An aspartate on a strand of the target, a DUF3846 domain-containing protein from Streptomycetaceae, lies where all three binding loops of the starting nanobody meet.

Target sequence: MTITPSALLITPEADVVPVDLPVGSGDRLTVMYAVIRCRSVDVVALTDRLDMWLDDEGLYTQPVNLVATALARRFGRTYQAYHGPVLLTGGADEEGETVPLSKDKVLALLASLMDL

Starting nanobody: QVQLQESGGGLVQAGGSLRLSCAASGRTLSNYYVGWFRQAPGKEREFVAAINVRVGLTKYVDSVKGRFTISRDNSKNTVYLEMNSLKPEDTAVYYCGAISEGLFSRFSTATVDYWGQGTQVTVSS

Computed backbone of the complex, before any changes:
Amino acid sequence: MTITPSALLITPEADVVPVDLPVGSGDRLTVMYAVIRCRSVDVVALTDRLDMWLDDEGLYTQPVNLVATALARRFGRTYQAYHGPVLLTGGADEEGETVPLSKDKVLALLASLMDL
Amino acid sequence: QVQLQESGGGLVQAGGSLRLSCAASGRTLSNYYVGWFRQAPGKEREFVAAINVRVGLTKYVDSVKGRFTISRDNSKNTVYLEMNSLKPEDTAVYYCGAISEGLFSRFSTATVDYWGQGTQVTVSS
């Protein structure tokens, strides 16, 4: 099998971009800051195995991400819109460290995005 | 239901340290944002610090950065606020609050789902 990306970026322009996150937590944050284009991140747990990372201050500084918002609504997150680029990853392990997306999760996410 | 109990407040001299605890019962905090607000006499309750308990992300108000540290211990279902280099201006009742869903940007006095009863911190000069 080819290597699956460890994360998927969804941009406000509706692009879906594979991202490989590095192993170390500091390096991972640096990549997150770069692809989300922010100085501080926050995270929404869409499921216990799926996290959506975004700009901590994006509500005030970034355009609405319609695709990310629609996807979050599929997982019951219906009370707010989400802003800026978002990065989808696996959930957190017992230390709070990011787990990469599994192959099955990537395929399920792509199917969900097609059905929006 | 989540019940929050603060402890660790007291009287301390300026420059001193205190560690506040916010112990939860009813449900685990693992899917909550938990944080500290404080209210000085005659003032509005203001944000101090918060933690996403699940992943450990933290946020602080500028006036406490470098002096206060928020942390969690999931095995004890407890969030801590370690306060160092305390100033008389830090004197307030400190409240623990939790929100079950959201983002740091939504963590405010209006959106907190569960409050503790507060613990007094007094910093003498």

That aspartate is D42, with numbering sequential along each chain rather than by an antibody scheme. All structures and outcomes here are computed estimates that await experimental testing. Each step alters the current lead, the best design so far.

What comes of L57→I + F104→Y? Binder L57, in CDR2, rests against target V41 and D42, while F104, in CDR3, touches D42 and hydrogen-bonds to it through its own backbone.

Result: The pair ranks worse and is dropped. I57 trades target V41 for W53, and Y104 keeps only the backbone bond. Binder Y33 also loses its bond to the target V43 backbone, so a looser fit along this strand may be the cause, though neither substitution is isolated.

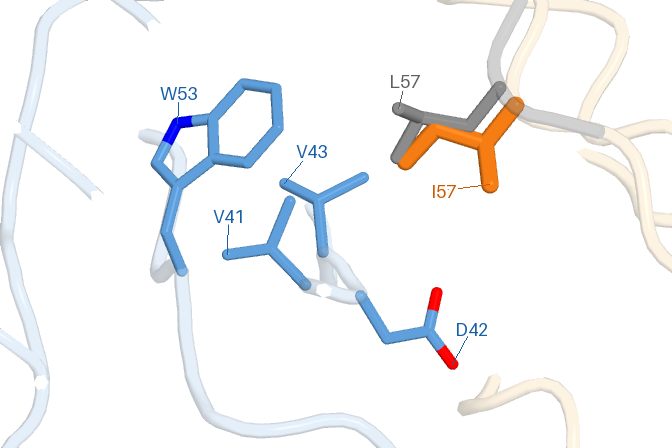
L57→I beside target V41, D42, V43 and W53, with the old side chain gray, the new one orange and target residues blue. Each close-up shows one of several predicted models, with close polar atoms joined by dashes; a bond that most other predictions lack is treated as absent in the text.

How does E101→K fare in CDR3, where the glutamate forms a salt bridge with target R77?

Result: It ranks far worse, and the starting design stays. The variant cannot be placed reliably on the target. A lysine facing an arginine probably turns attraction into repulsion.

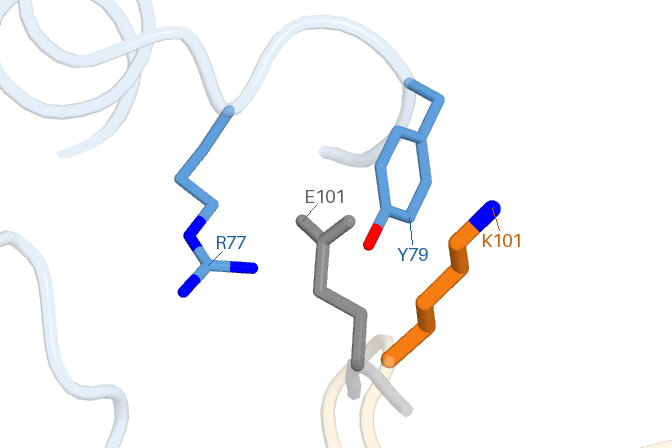
E101→K with target R77 and Y79.

Does S105→T matter, given that this CDR3 serine only brushes target D56, L59 and Y60?

Result: The variant ranks about the same and is not kept. Threonine grazes target L59, Y60 and Q80, while contacts elsewhere are both made and broken. Its extra methyl group seems to find little to do.

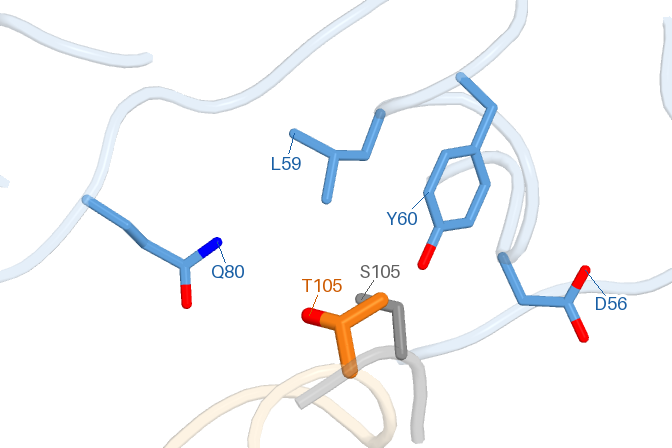
S105→T near target D56, L59, Y60 and Q80.

What about Y33→K + S105→G? Binder Y33, in CDR1, lies against target D42 and hydrogen-bonds to it and to the V43 backbone, whereas S105 makes only glancing contact.

Result: This step ranks worse, leaving the current lead in place. K33 forms a salt bridge with target D42, and G105 skims D42 and D56. The new charge pair may not repay the lost ring packing and backbone bond, although the glycine could share the blame.

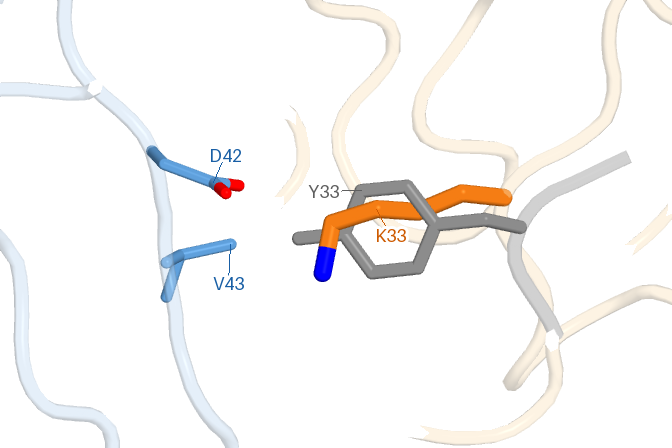
Y33→K beside target D42 and V43.

What happens when F104→Y + S105→G are combined in CDR3, replacing the phenylalanine against target D42 and the lightly engaged serine next to it?

Result: Together they rank better and become the current lead. The binder shifts, and Y104 settles against target D56, G58, L59 and H83, hydrogen-bonding to the H83 backbone. Binder K59 gains bonds to target S40 and the V41 backbone. Each substitution has already appeared in a pair that ranks worse, so context matters: perhaps glycine lets the loop bend to bring the tyrosine hydroxyl to a partner.

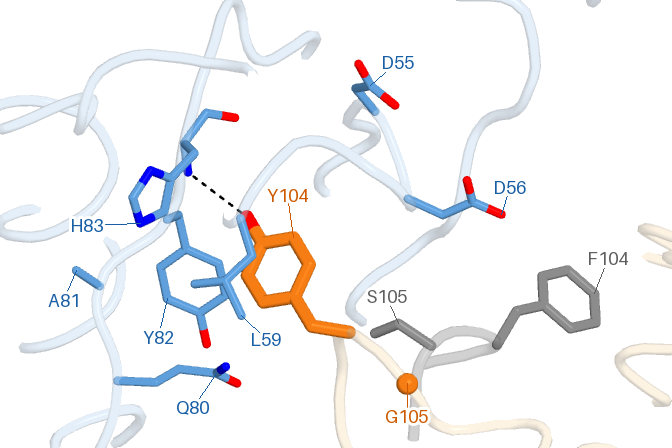
F104→Y + S105→G near target D56, L59, Y82 and H83, with the old binder laid onto the new pose.

How does the design respond to Y33→E + Y104→W? Binder Y33 hydrogen-bonds to target D42, and Y104 sits among target D56, G58, L59 and H83.

Result: It ranks far worse, with no dependable bound arrangement, so both tyrosines stay. Glutamate may be repelled by D42, and tryptophan is bulkier than tyrosine and lacks its hydroxyl. Either could be responsible.

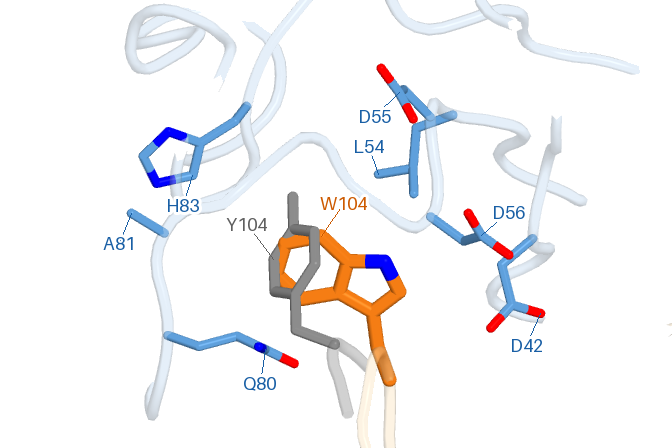
Y104→W laid onto the earlier design's pose, near target D42, L54, D56 and H83.

What does Y104→L do alone, replacing the ring that reaches target L59 and the H83 backbone?

Result: Leucine ranks far worse and is discarded. No trustworthy pose emerges. Hydrophobic character alone seems insufficient here, as leucine has neither the flat ring nor the reach and hydrogen bonding of tyrosine.

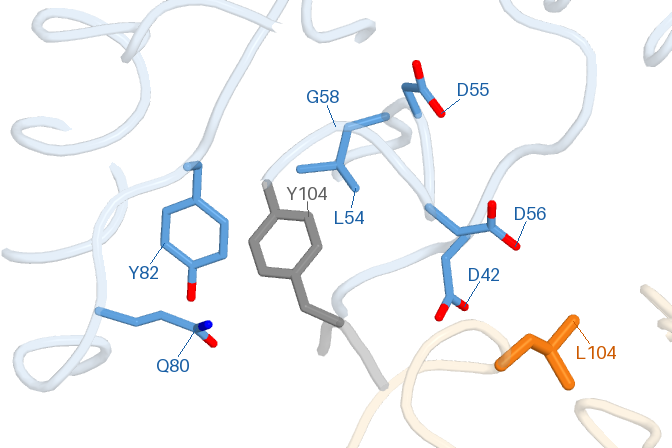
Y104→L laid onto the earlier design's pose, near target L54, D56, G58 and Y82.

Where does Y33→H + K59→L leave the design? Binder Y33 bonds to target D42, while K59, in CDR2, forms a salt bridge with target D56 and hydrogen-bonds to S40 and the V41 backbone.

Result: The pair ranks far worse and is set aside. H33 still bonds to D42, but the new leucine finds no lasting contact. The binder shifts, and its E101 and R106 lose their salt bridges to target R77 and D42, respectively. Removing the lysine's polar contacts is the likelier cause, though it is not tested alone.

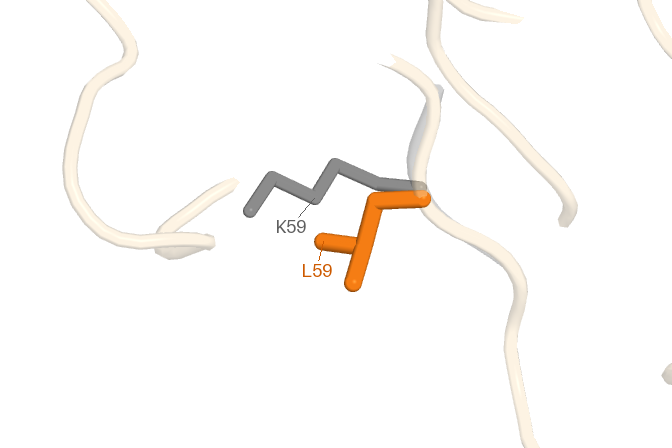
K59→L with the old binder laid onto the new pose and no target residue close enough to draw.

What follows from Y104→F + R106→L in CDR3, where the tyrosine bonds to the target H83 backbone and the arginine pairs with target D42?

Result: The current lead holds, as this variant ranks far worse. Its position on the target is uncertain. Both substitutions remove polar groups, and losing either the hydroxyl or the positive charge could explain the drop.

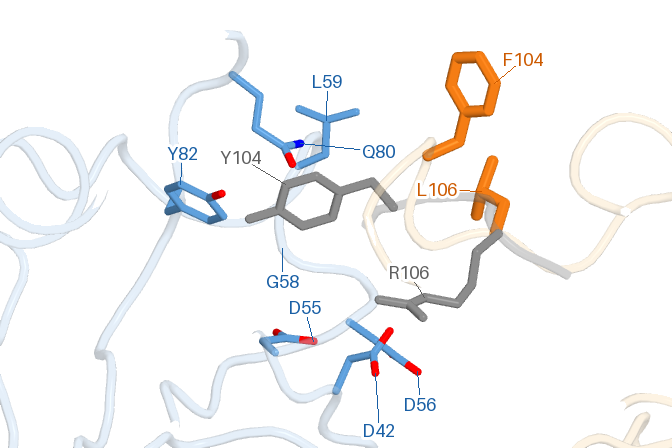
Y104→F + R106→L laid onto the earlier design's pose, near target D42, D56, G58 and L59.

And E101→S + Y104→F, which alters the binder's partner for target R77 along with its partner for the H83 backbone?

Result: This also ranks far worse and is not carried forward. S101 has no stable contact, and F104 lies against target D42, as it does in the starting design. That suggests the hydroxyl helps hold the ring near H83, but the lost salt bridge may matter as much.

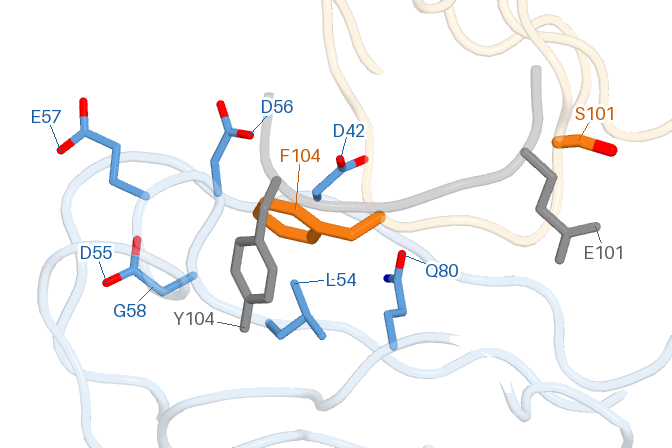
E101→S + Y104→F near target D42, L54, D56 and G58, with the old binder laid onto the new pose.

How does L103→F + Y104→N compare? In CDR3, L103 nestles among target D42, V44, L54 and Y82, and Y104 covers the patch around target G58 and H83.

Result: It ranks far worse, and neither substitution is kept. Both new side chains merely graze the target, and binder R106 loses its salt bridge to D42. Phenylalanine may fit the leucine's space poorly, while asparagine is probably too small to stand in for tyrosine.

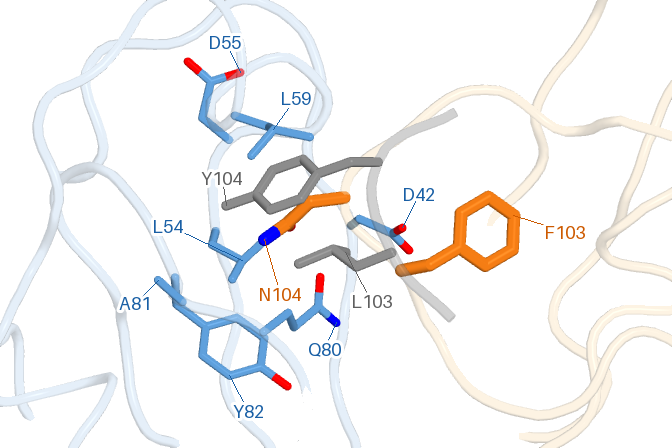
L103→F + Y104→N with target D42, L54, L59, Q80 and Y82.

What is the effect of R54→F + R106→M, when these CDR2 and CDR3 arginines form salt bridges with target D51 and D42, respectively?

Result: The variant ranks far worse and yields no reliable pose, so the arginines remain. Hydrophobic side chains presumably leave those aspartates without charged partners, although the share of each substitution is unknown.

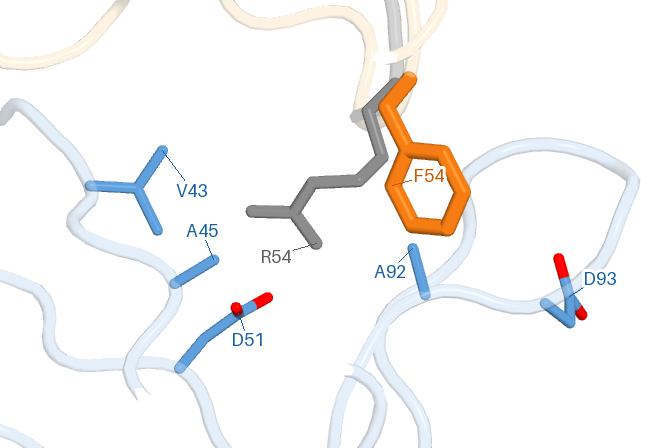
R54→F laid onto the earlier design's pose, near target V43, A45, D51 and A92.

Does E101→K behave differently now that the current lead carries Y104 and G105? The glutamate still pairs with target R77.

Result: It ranks worse, a smaller drop than before, and is again rejected. K101 makes no steady contact, and binder R106 loses its bridge to target D42. New contacts from binder Y104 to target L54 and from the G105 backbone to target D56 apparently cannot offset the charge reversal.

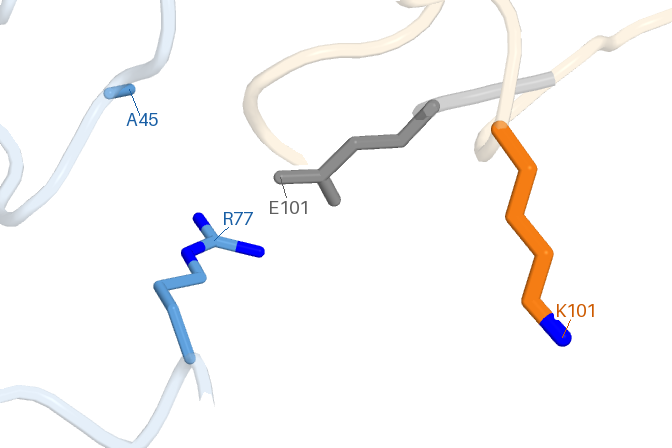
E101→K with target A45 and R77.

What does L103→I bring, moving the branch point of the side chain that sits among target D42, V44, L54 and Y82?

Result: Isoleucine ranks better and joins the current lead. Yet it only brushes target D42 in this model, and binder Y104 loses its contact with target D56. The contacts do not explain the gain.

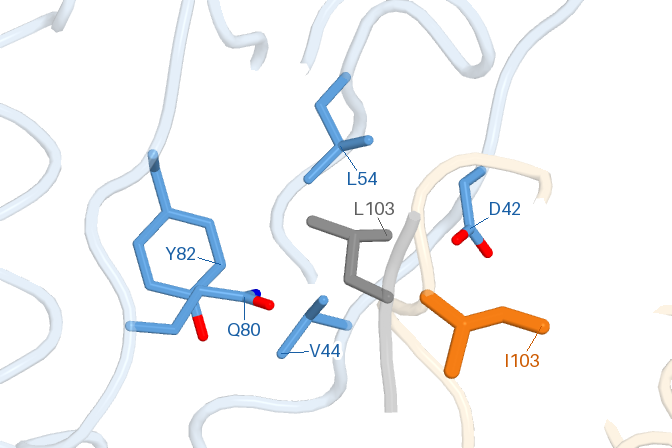
L103→I among target D42, V44, L54, Q80 and Y82.

How does N31→R + L57→N turn out? Binder N31, in CDR1, has no lasting contact with the target, and L57 leans on target V41 and D42.

Result: The pair ranks better and is carried forward. N57 hydrogen-bonds to target D56 and the V41 backbone, while R31 remains unengaged. As the pose shifts, binder S30 bonds to target D48 and binder Y32 meets target V43 and V44. Binder K59 gives up its bonds to target S40 and V41, and Y104 loses a contact with target Q80. An amide plausibly suits this polar spot better than leucine, but R31 might also help through longer-range attraction to an acidic surface.

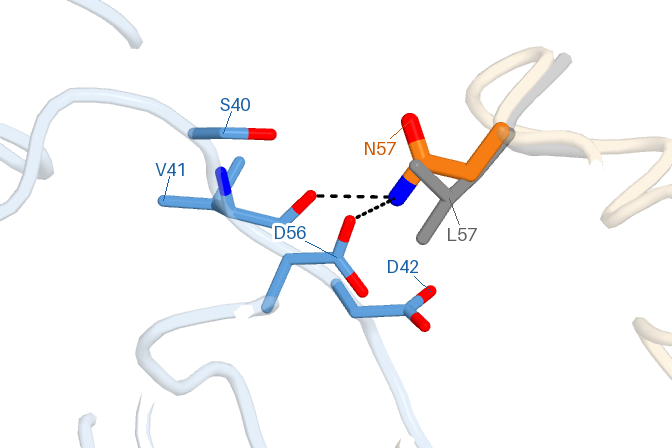
L57→N near target S40, V41, D42 and D56, with the old binder laid onto the new pose.

Which design is best overall? It carries N31→R + L57→N + L103→I + F104→Y + S105→G, ranks far better than the start, and has a confidently predicted interface.

Final nanobody: QVQLQESGGGLVQAGGSLRLSCAASGRTLSRYYVGWFRQAPGKEREFVAAINVRVGNTKYVDSVKGRFTISRDNSKNTVYLEMNSLKPEDTAVYYCGAISEGIYGRFSTATVDYWGQGTQVTVSS

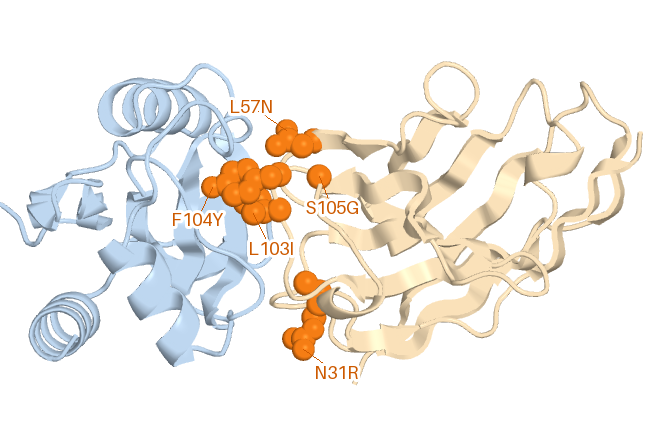
The whole final complex, with the target pale blue, the binder pale orange and side chains that differ from the start as orange spheres.

What does this target want from a binder? The predictions favor polar and charged partners for its aspartates. Binder Y33 and N52 hydrogen-bond to target D42, binder R54 pairs with target D51, and binder K59 and N57 engage target D56. Position 101 calls for the opposite charge, a glutamate, which in the final model lies against target R77 and Y79 and bonds to the backbone of T78 and Y79.

They also favor particular shapes in CDR3. Isoleucine is preferred at 103, where the final model seats it among target D42, V44, L54 and Y82. Tyrosine at 104, accompanied by glycine at 105, covers target L54, G58 and L59 and bonds to the H83 backbone. From the other loops, binder Y32 adds packing along target V43 to A45, and binder V55 rests on target W53.

The clearest things to avoid, each tested alone, are lysine at 101 and leucine at 104. Paired substitutions also argue, less directly, against other replacements of Y104, against a charged residue at 33 or phenylalanine at 103, and against trading the binder's R54, K59 or R106 for hydrophobic side chains.